The target is the barrier-to-autointegration factor-like protein from Gadus.

Target sequence: MATTTKKHADLVSEPLGRKRSDALPGIGNVLGERLVTNGFEKASMVVGQYMVLGKDEVRFNRWLHDTSGANNKQQYDCHKAIKEWTDSYM

Starting antibody Fv, with each chain numbered sequentially: VH: EVQLVQSGAEVKKPGSSVKVSCKASGGIFRLHLYSWVRQAPGQGLEWMGAIFLILDMTNYAQKFQGRVTITADESTSTAYMELSSLRSEDTAVYYCARSKELGSPLDYWGQGTLVTVSS VL: NFMLTQPHSVSESPGKTVTISCTRSSGSIDSVYLQWYQQRPGSAPTTVIYEGSKRPSGVPDRFSGSIDSSSNSASLTISGLKTEDEADYYCQSIDLSPWHKIFGGGTKLTVL

All structures here are computer models, and the effects on binding are predicted from them rather than measured.

Following light Y33F, in CDR-L1, the complex with the target is predicted to be about as stable as before. The tyrosine rests against target V52 and hydrogen bonds to its backbone. Phenylalanine lacks the hydroxyl for that bond, but it keeps the packing and also reaches target L53, while heavy I54 picks up target M90. The bond seems either dispensable or offset by the added nonpolar contact. The starting design remains the running best.

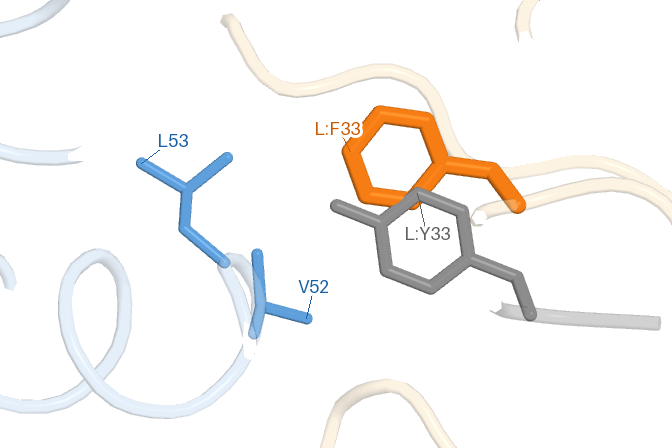
Light Y33F beside target V52 and L53, with the old side chain in gray, the new one in orange and target residues in blue. Here and below, any dashes link polar atoms that lie close in one sampled model; the text counts only contacts that most of the models share.

Against the target, heavy F52I/L55R with light Y33V makes for a far worse binder in the prediction. In CDR-H2 of the running best, heavy F52 lies against target M51 and M90, and heavy L55 against target V47, M51 and W85. The variant cannot be placed reliably on the target. Removing aromatic rings and bringing a charge to a greasy patch could both hurt, but their shares cannot be separated.

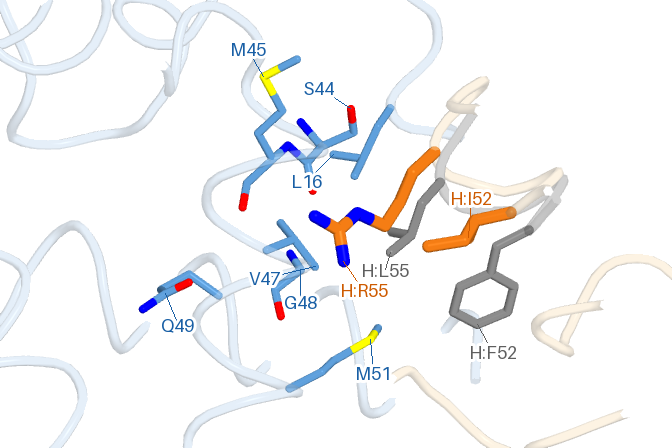
Heavy F52I/L55R laid onto the earlier design's pose, near target S44, V47, G48 and M51.

Put simply, heavy L31T/F52L/L102K is expected to make this binder stick to the target far less tightly. Heavy L31, in CDR-H1, only grazes target Y89, whereas heavy F52 covers target methionines and heavy L102, in CDR-H3, sits on target G48 and V52. No dependable pose emerges for the variant. Plausible causes include the lost ring and the cost of burying lysine against a nonpolar helix face.

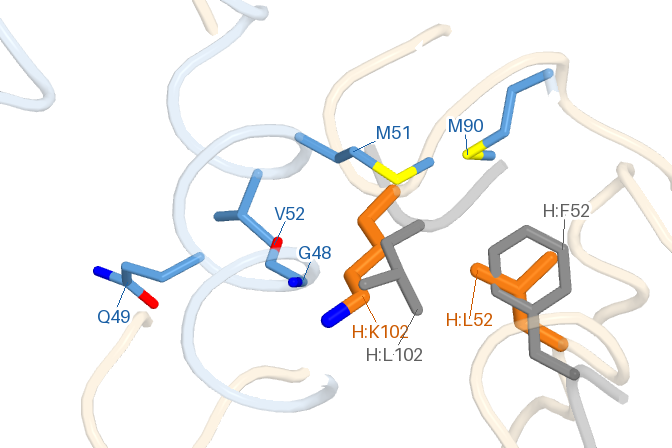
Heavy F52L/L102K with target G48, M51, V52 and M90.

Incorporating heavy L55H is predicted to reduce affinity. The leucine fits against target V47, M51 and W85, and its backbone hydrogen bonds to target S44. With histidine, the binding geometry is too uncertain to read new contacts. Since this replacement stands alone, it suggests that a flat, polar ring is a poor substitute for an aliphatic side chain here.

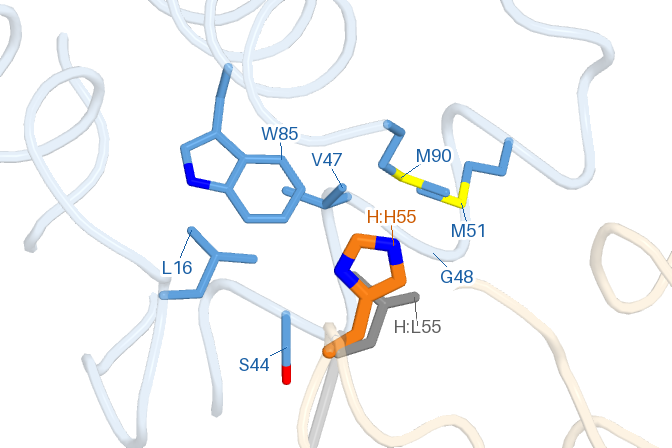
Heavy L55H superimposed on the earlier design's pose, among target S44, V47, M51 and W85.

Computed for heavy L31K with light L96V/P98T: much tighter binding to the target. Heavy K31 brushes target M90 as well as Y89. In CDR-L3, light V96 meets target V52 as the leucine does, and light position 98 makes no lasting contact as either proline or threonine. Elsewhere, heavy I54 gains target M90, and light W99 gains target M45 and G48. Removing the proline may let the loop settle its tryptophan against the target helix, although no single replacement can be credited. This variant becomes the running best, and all three replacements carry forward.

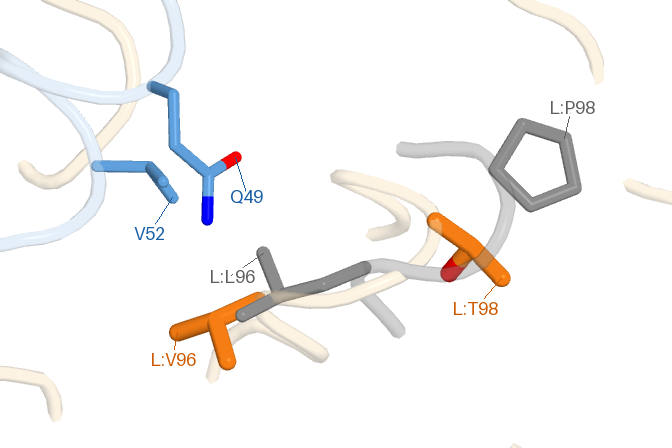
Light L96V/P98T near target Q49 and V52.

With light D30L, the modelled binder may well bind the target much as before. The CDR-L1 aspartate forms a salt bridge with target R59, which leucine only skims. Meanwhile, heavy K31 gains a hydrogen bond to the backbone of target Y89. That bond may compensate, or the salt bridge may be worth little, as is common where water competes for the charges. The running best keeps its aspartate.

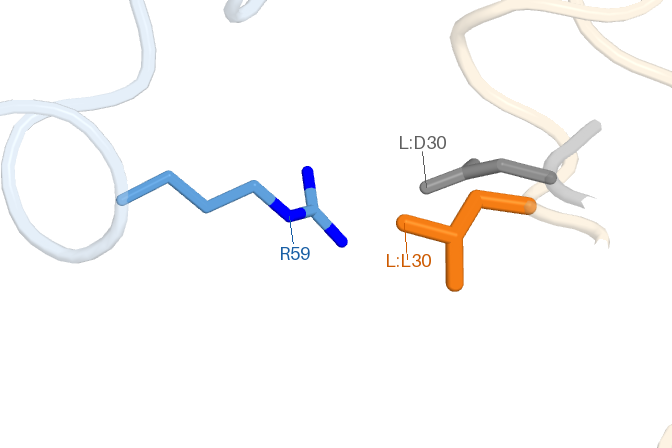
Light D30L next to target R59.

Following heavy F52E, the modelled complex is far less stable. The phenylalanine ring lies against target M51 and M90, whose flexible, sulfur-containing side chains pair well with aromatic faces. The glutamate variant yields no trustworthy pose. A carboxylate here would probably have to shed water without finding a countercharge, while also giving up the ring's packing.

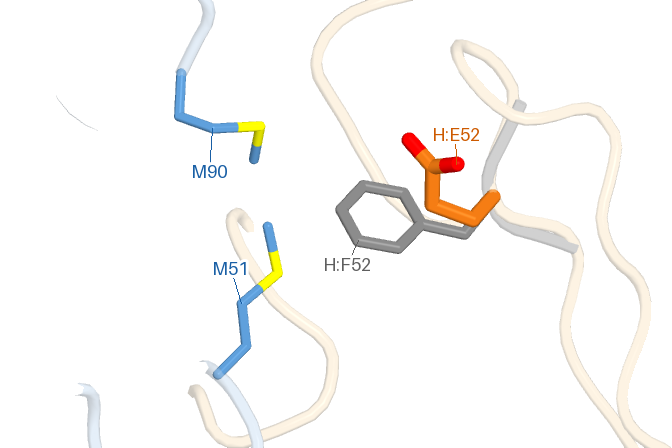
Heavy F52E laid onto the earlier design's pose, beside target M51 and M90.

Against the target, light Y33L makes for a better predicted binder. In the running best, the tyrosine contacts target V52 and L53 and hydrogen bonds to target R59 and the V52 backbone. Leucine keeps only the contact with target L53. Across the interface, heavy K31 now packs against target Y89 and bonds to its backbone, although heavy L55 loses its bond to target S44 and heavy K100 approaches the like-charged target K55. The local contacts do not explain the gain, but a smaller side chain may let the whole Fv seat differently. Light Y33L joins the running best.

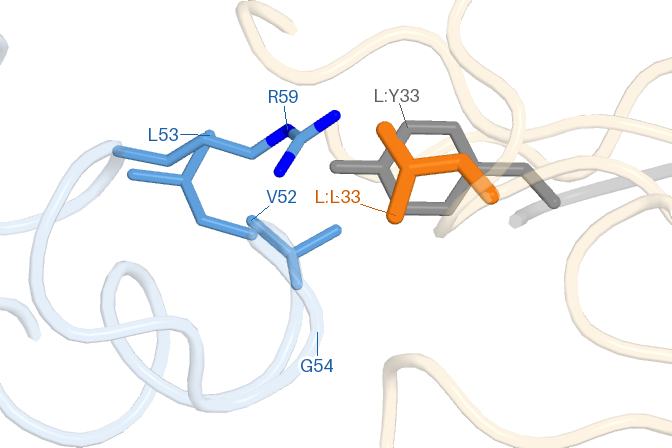
Light Y33L with target V52, L53, G54 and R59.

Put simply, heavy F52W with light V32L/V96E makes the modelled binder stick far less tightly. Tryptophan still covers target M51 and M90, but nearby heavy I54 loses target W85, and heavy K31 loses its hold on target Y89. Light L32 merely grazes target R59, against which valine packs. Light E96 keeps target V52 but gives up target L53 and a backbone hydrogen bond to target Q49. Gains elsewhere, including a salt bridge from heavy D56 to target R18, do not make up the difference. Extra bulk and a charge beside nonpolar residues may both contribute.

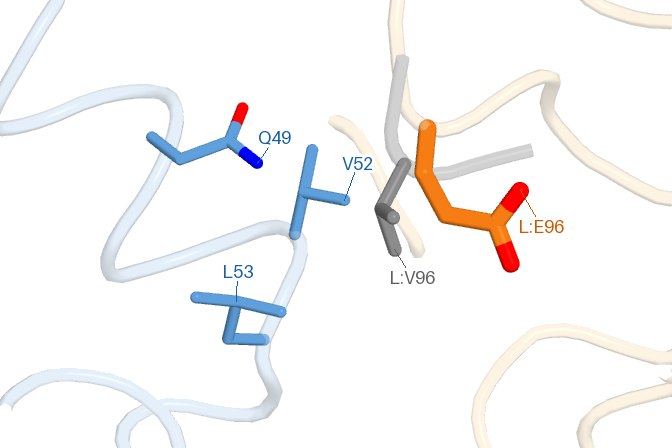
Light V96E beside target Q49, V52 and L53.

Incorporating heavy L55F with light V32D/I94L is expected to reduce affinity sharply. Each original residue supplies packing: heavy L55 against target S44, V47 and M51, light V32 against target R59, and light I94, in CDR-L3, against target V52. The variant has no well-defined binding mode, so the cause is uncertain. Aspartate near an arginine looks attractive on paper, but any benefit could be outweighed by changes of shape at closely fitted sites.

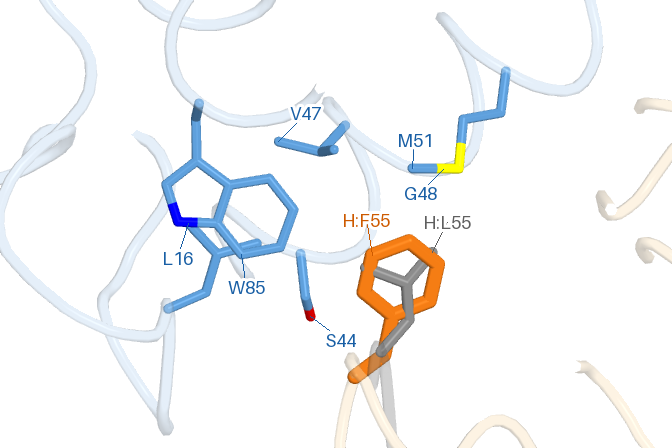
Heavy L55F among target S44, V47, M51 and W85.

Computed for light W99H: essentially unaltered binding to the target. The tryptophan spans target M45, G48, Q49 and V52 and hydrogen bonds to Q49. Histidine covers less surface but preserves that bond and the contacts with target G48 and V52, which may be the essential part. Elsewhere, heavy L55 and D56 gain backbone hydrogen bonds, while heavy K31 and L102 lose some packing. The running best retains tryptophan.

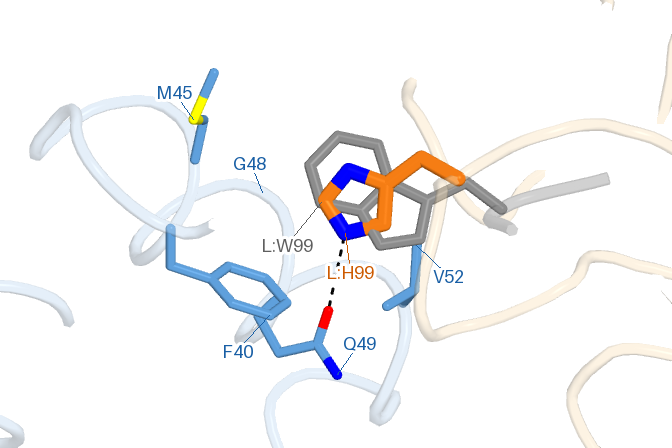
Light W99H with target M45, G48, Q49 and V52.

With light D30E/V32Q/L33W, the binder is predicted to bind the target less avidly. Light E30 preserves the salt bridge to target R59, but light Q32 makes only glancing contact where valine packs. Light W33 spreads over target V52, L53 and G54 and bonds to the V52 backbone, while light V96 loses its contacts with target Q49 and L53. The large ring may gain its place at a neighbor's expense, though the three replacements are not tested separately.

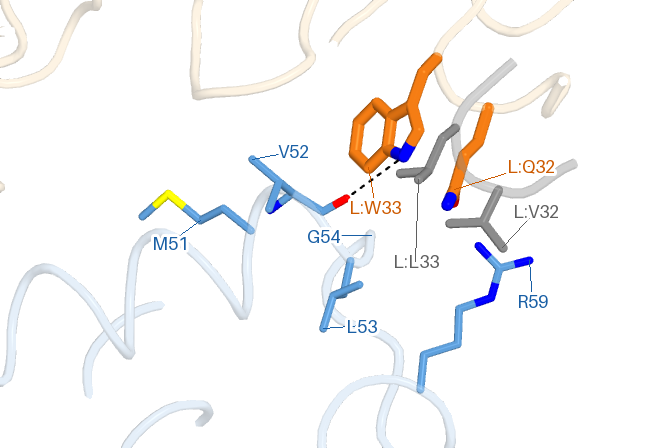
Light V32Q/L33W near target V52, L53, G54 and R59.

Following heavy G103F, the complex is computed to be less stable. This CDR-H3 glycine makes a backbone-to-backbone hydrogen bond with target M51. Phenylalanine adds side-chain contact with target M51, G54 and K55, but the bond disappears. Glycine probably permits a close approach or a backbone conformation that a bulky residue cannot match.

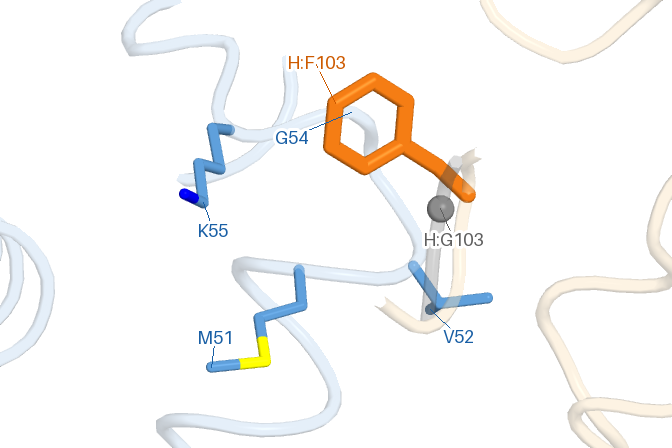
Heavy G103F beside target M51, V52, G54 and K55.

Against the target, heavy L55H/L102W with light D30Y makes for a far worse predicted binder. In the running best, the two leucines lie along the target helix from S44 to V52, and light D30 pairs with target R59. The variant finds no convincing placement. Heavy L55H is a likely contributor, since it is unfavorable alone in an earlier background, and an oversized tryptophan could add to the damage.

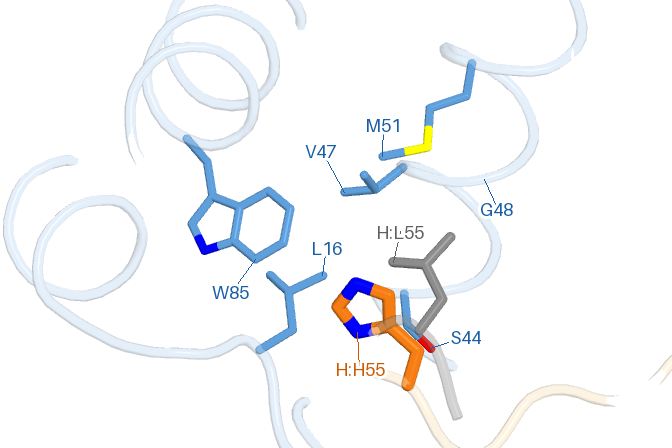
Heavy L55H overlaid on the earlier design's pose, with target S44, V47, M51 and W85.

Put simply, heavy L102S is predicted to make this binder stick less tightly. Leucine covers target G48, M51 and V52, whereas serine reaches only V52. A glycine in a helix leaves a shallow hollow that a partner's side chain can fill, and serine is probably too short and polar to do so at target G48.

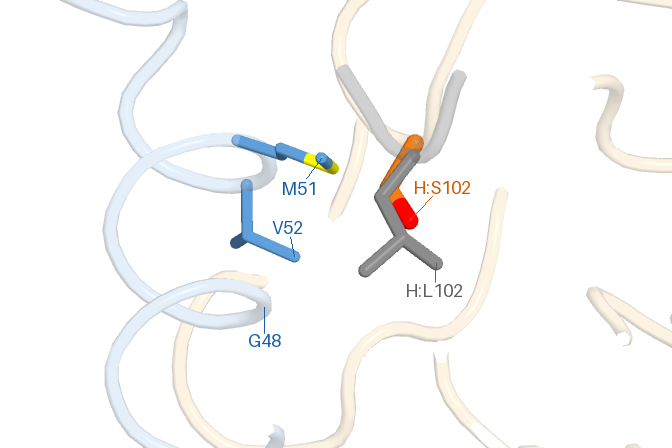
Heavy L102S facing target G48, M51 and V52.

Incorporating heavy E101Q lowers the computed affinity. This CDR-H3 glutamate leans on target M51 and forms a salt bridge with target K55. Glutamine, similar in size but neutral, keeps the packing and loses the bridge, and heavy K31 also loses its bond to target Y89. Because the shape changes so little, the comparison points to the negative charge as the useful feature.

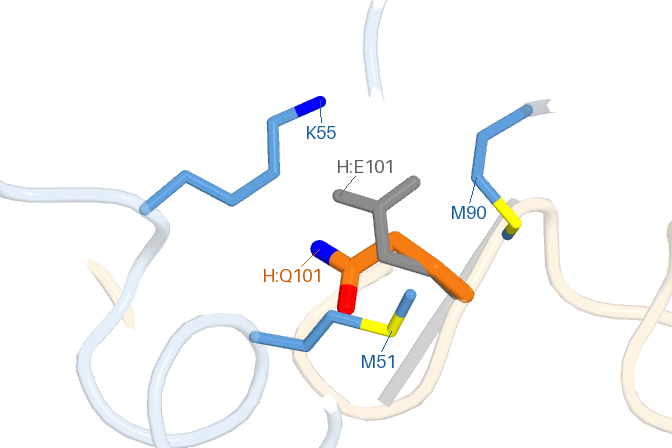
Heavy E101Q with target M51, K55 and M90.

Computed for heavy L102F: roughly unchanged binding to the target. Phenylalanine covers target G48, M51 and V52 just as leucine does, and heavy M57 gains contact with target M45. Set beside the serine result, this suggests that the site needs enough nonpolar bulk but accepts more than one shape. Leucine stays in the running best.

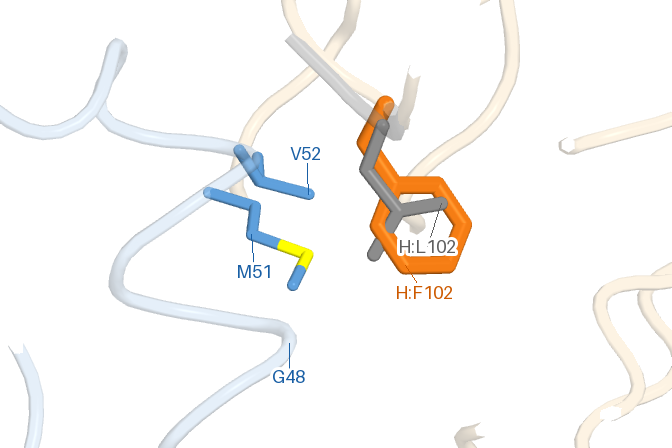
Heavy L102F facing target G48, M51 and V52.

With heavy E101D, the binder is expected to bind the target more avidly. Aspartate keeps both the packing against target M51 and the salt bridge to target K55, so the contacts alone do not account for the improvement. One possibility is that the shorter side chain holds the same charge in place with less flexibility to lose on binding. The replacement is carried into the running best.

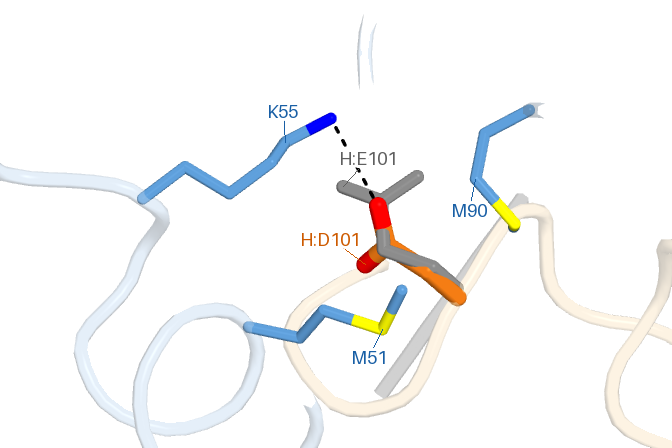
Heavy E101D with target M51, K55 and M90.

The best design overall combines heavy L31K/E101D with light Y33L/L96V/P98T. It has a confidently modelled interface and is predicted to bind far better than the starting design.

Its sequences are: VH: EVQLVQSGAEVKKPGSSVKVSCKASGGIFRKHLYSWVRQAPGQGLEWMGAIFLILDMTNYAQKFQGRVTITADESTSTAYMELSSLRSEDTAVYYCARSKDLGSPLDYWGQGTLVTVSS VL: NFMLTQPHSVSESPGKTVTISCTRSSGSIDSVLLQWYQQRPGSAPTTVIYEGSKRPSGVPDRFSGSIDSSSNSASLTISGLKTEDEADYYCQSIDVSTWHKIFGGGTKLTVL

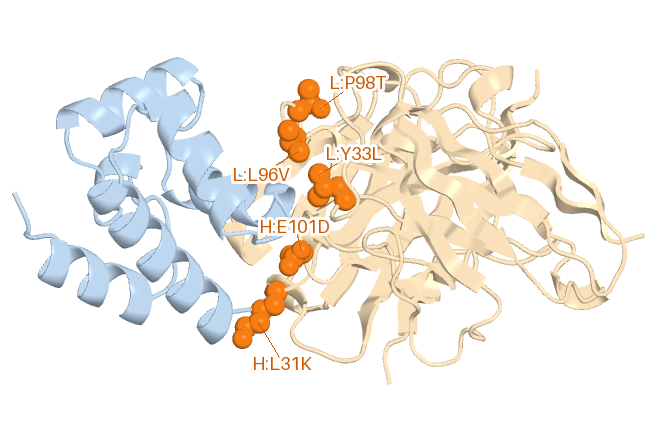
The whole final complex, with the target in pale blue, the binder in pale orange and the side chains that differ from the start as orange spheres.

Against this target, the predictions favor a well-fitted nonpolar cover for the helix running from target S44 to L53 and for the adjoining target W85 and M90. The heavy chain supplies much of it, with phenylalanine at 52, isoleucine at 54, leucine at 55 and either leucine or phenylalanine at 102. The light chain completes it with leucine at 33 and a ring at 99, tryptophan or histidine, that can hydrogen bond to target Q49. Heavy K31 with light V96 and T98 is favored as a set, with the individual contributions unresolved.

Around that core, the models favor a negative charge at heavy 101 facing target K55, preferably aspartate, and glycine at heavy 103 for the backbone bond to target M51. Light D30 and V32 meet target R59, though that salt bridge appears replaceable. The predictions argue against polar or charged side chains at heavy 52, 55 and 102, against neutralizing heavy 101 and against bulk at heavy 103. Larger rings deserve caution too, since added contact does not reliably bring tighter predicted binding.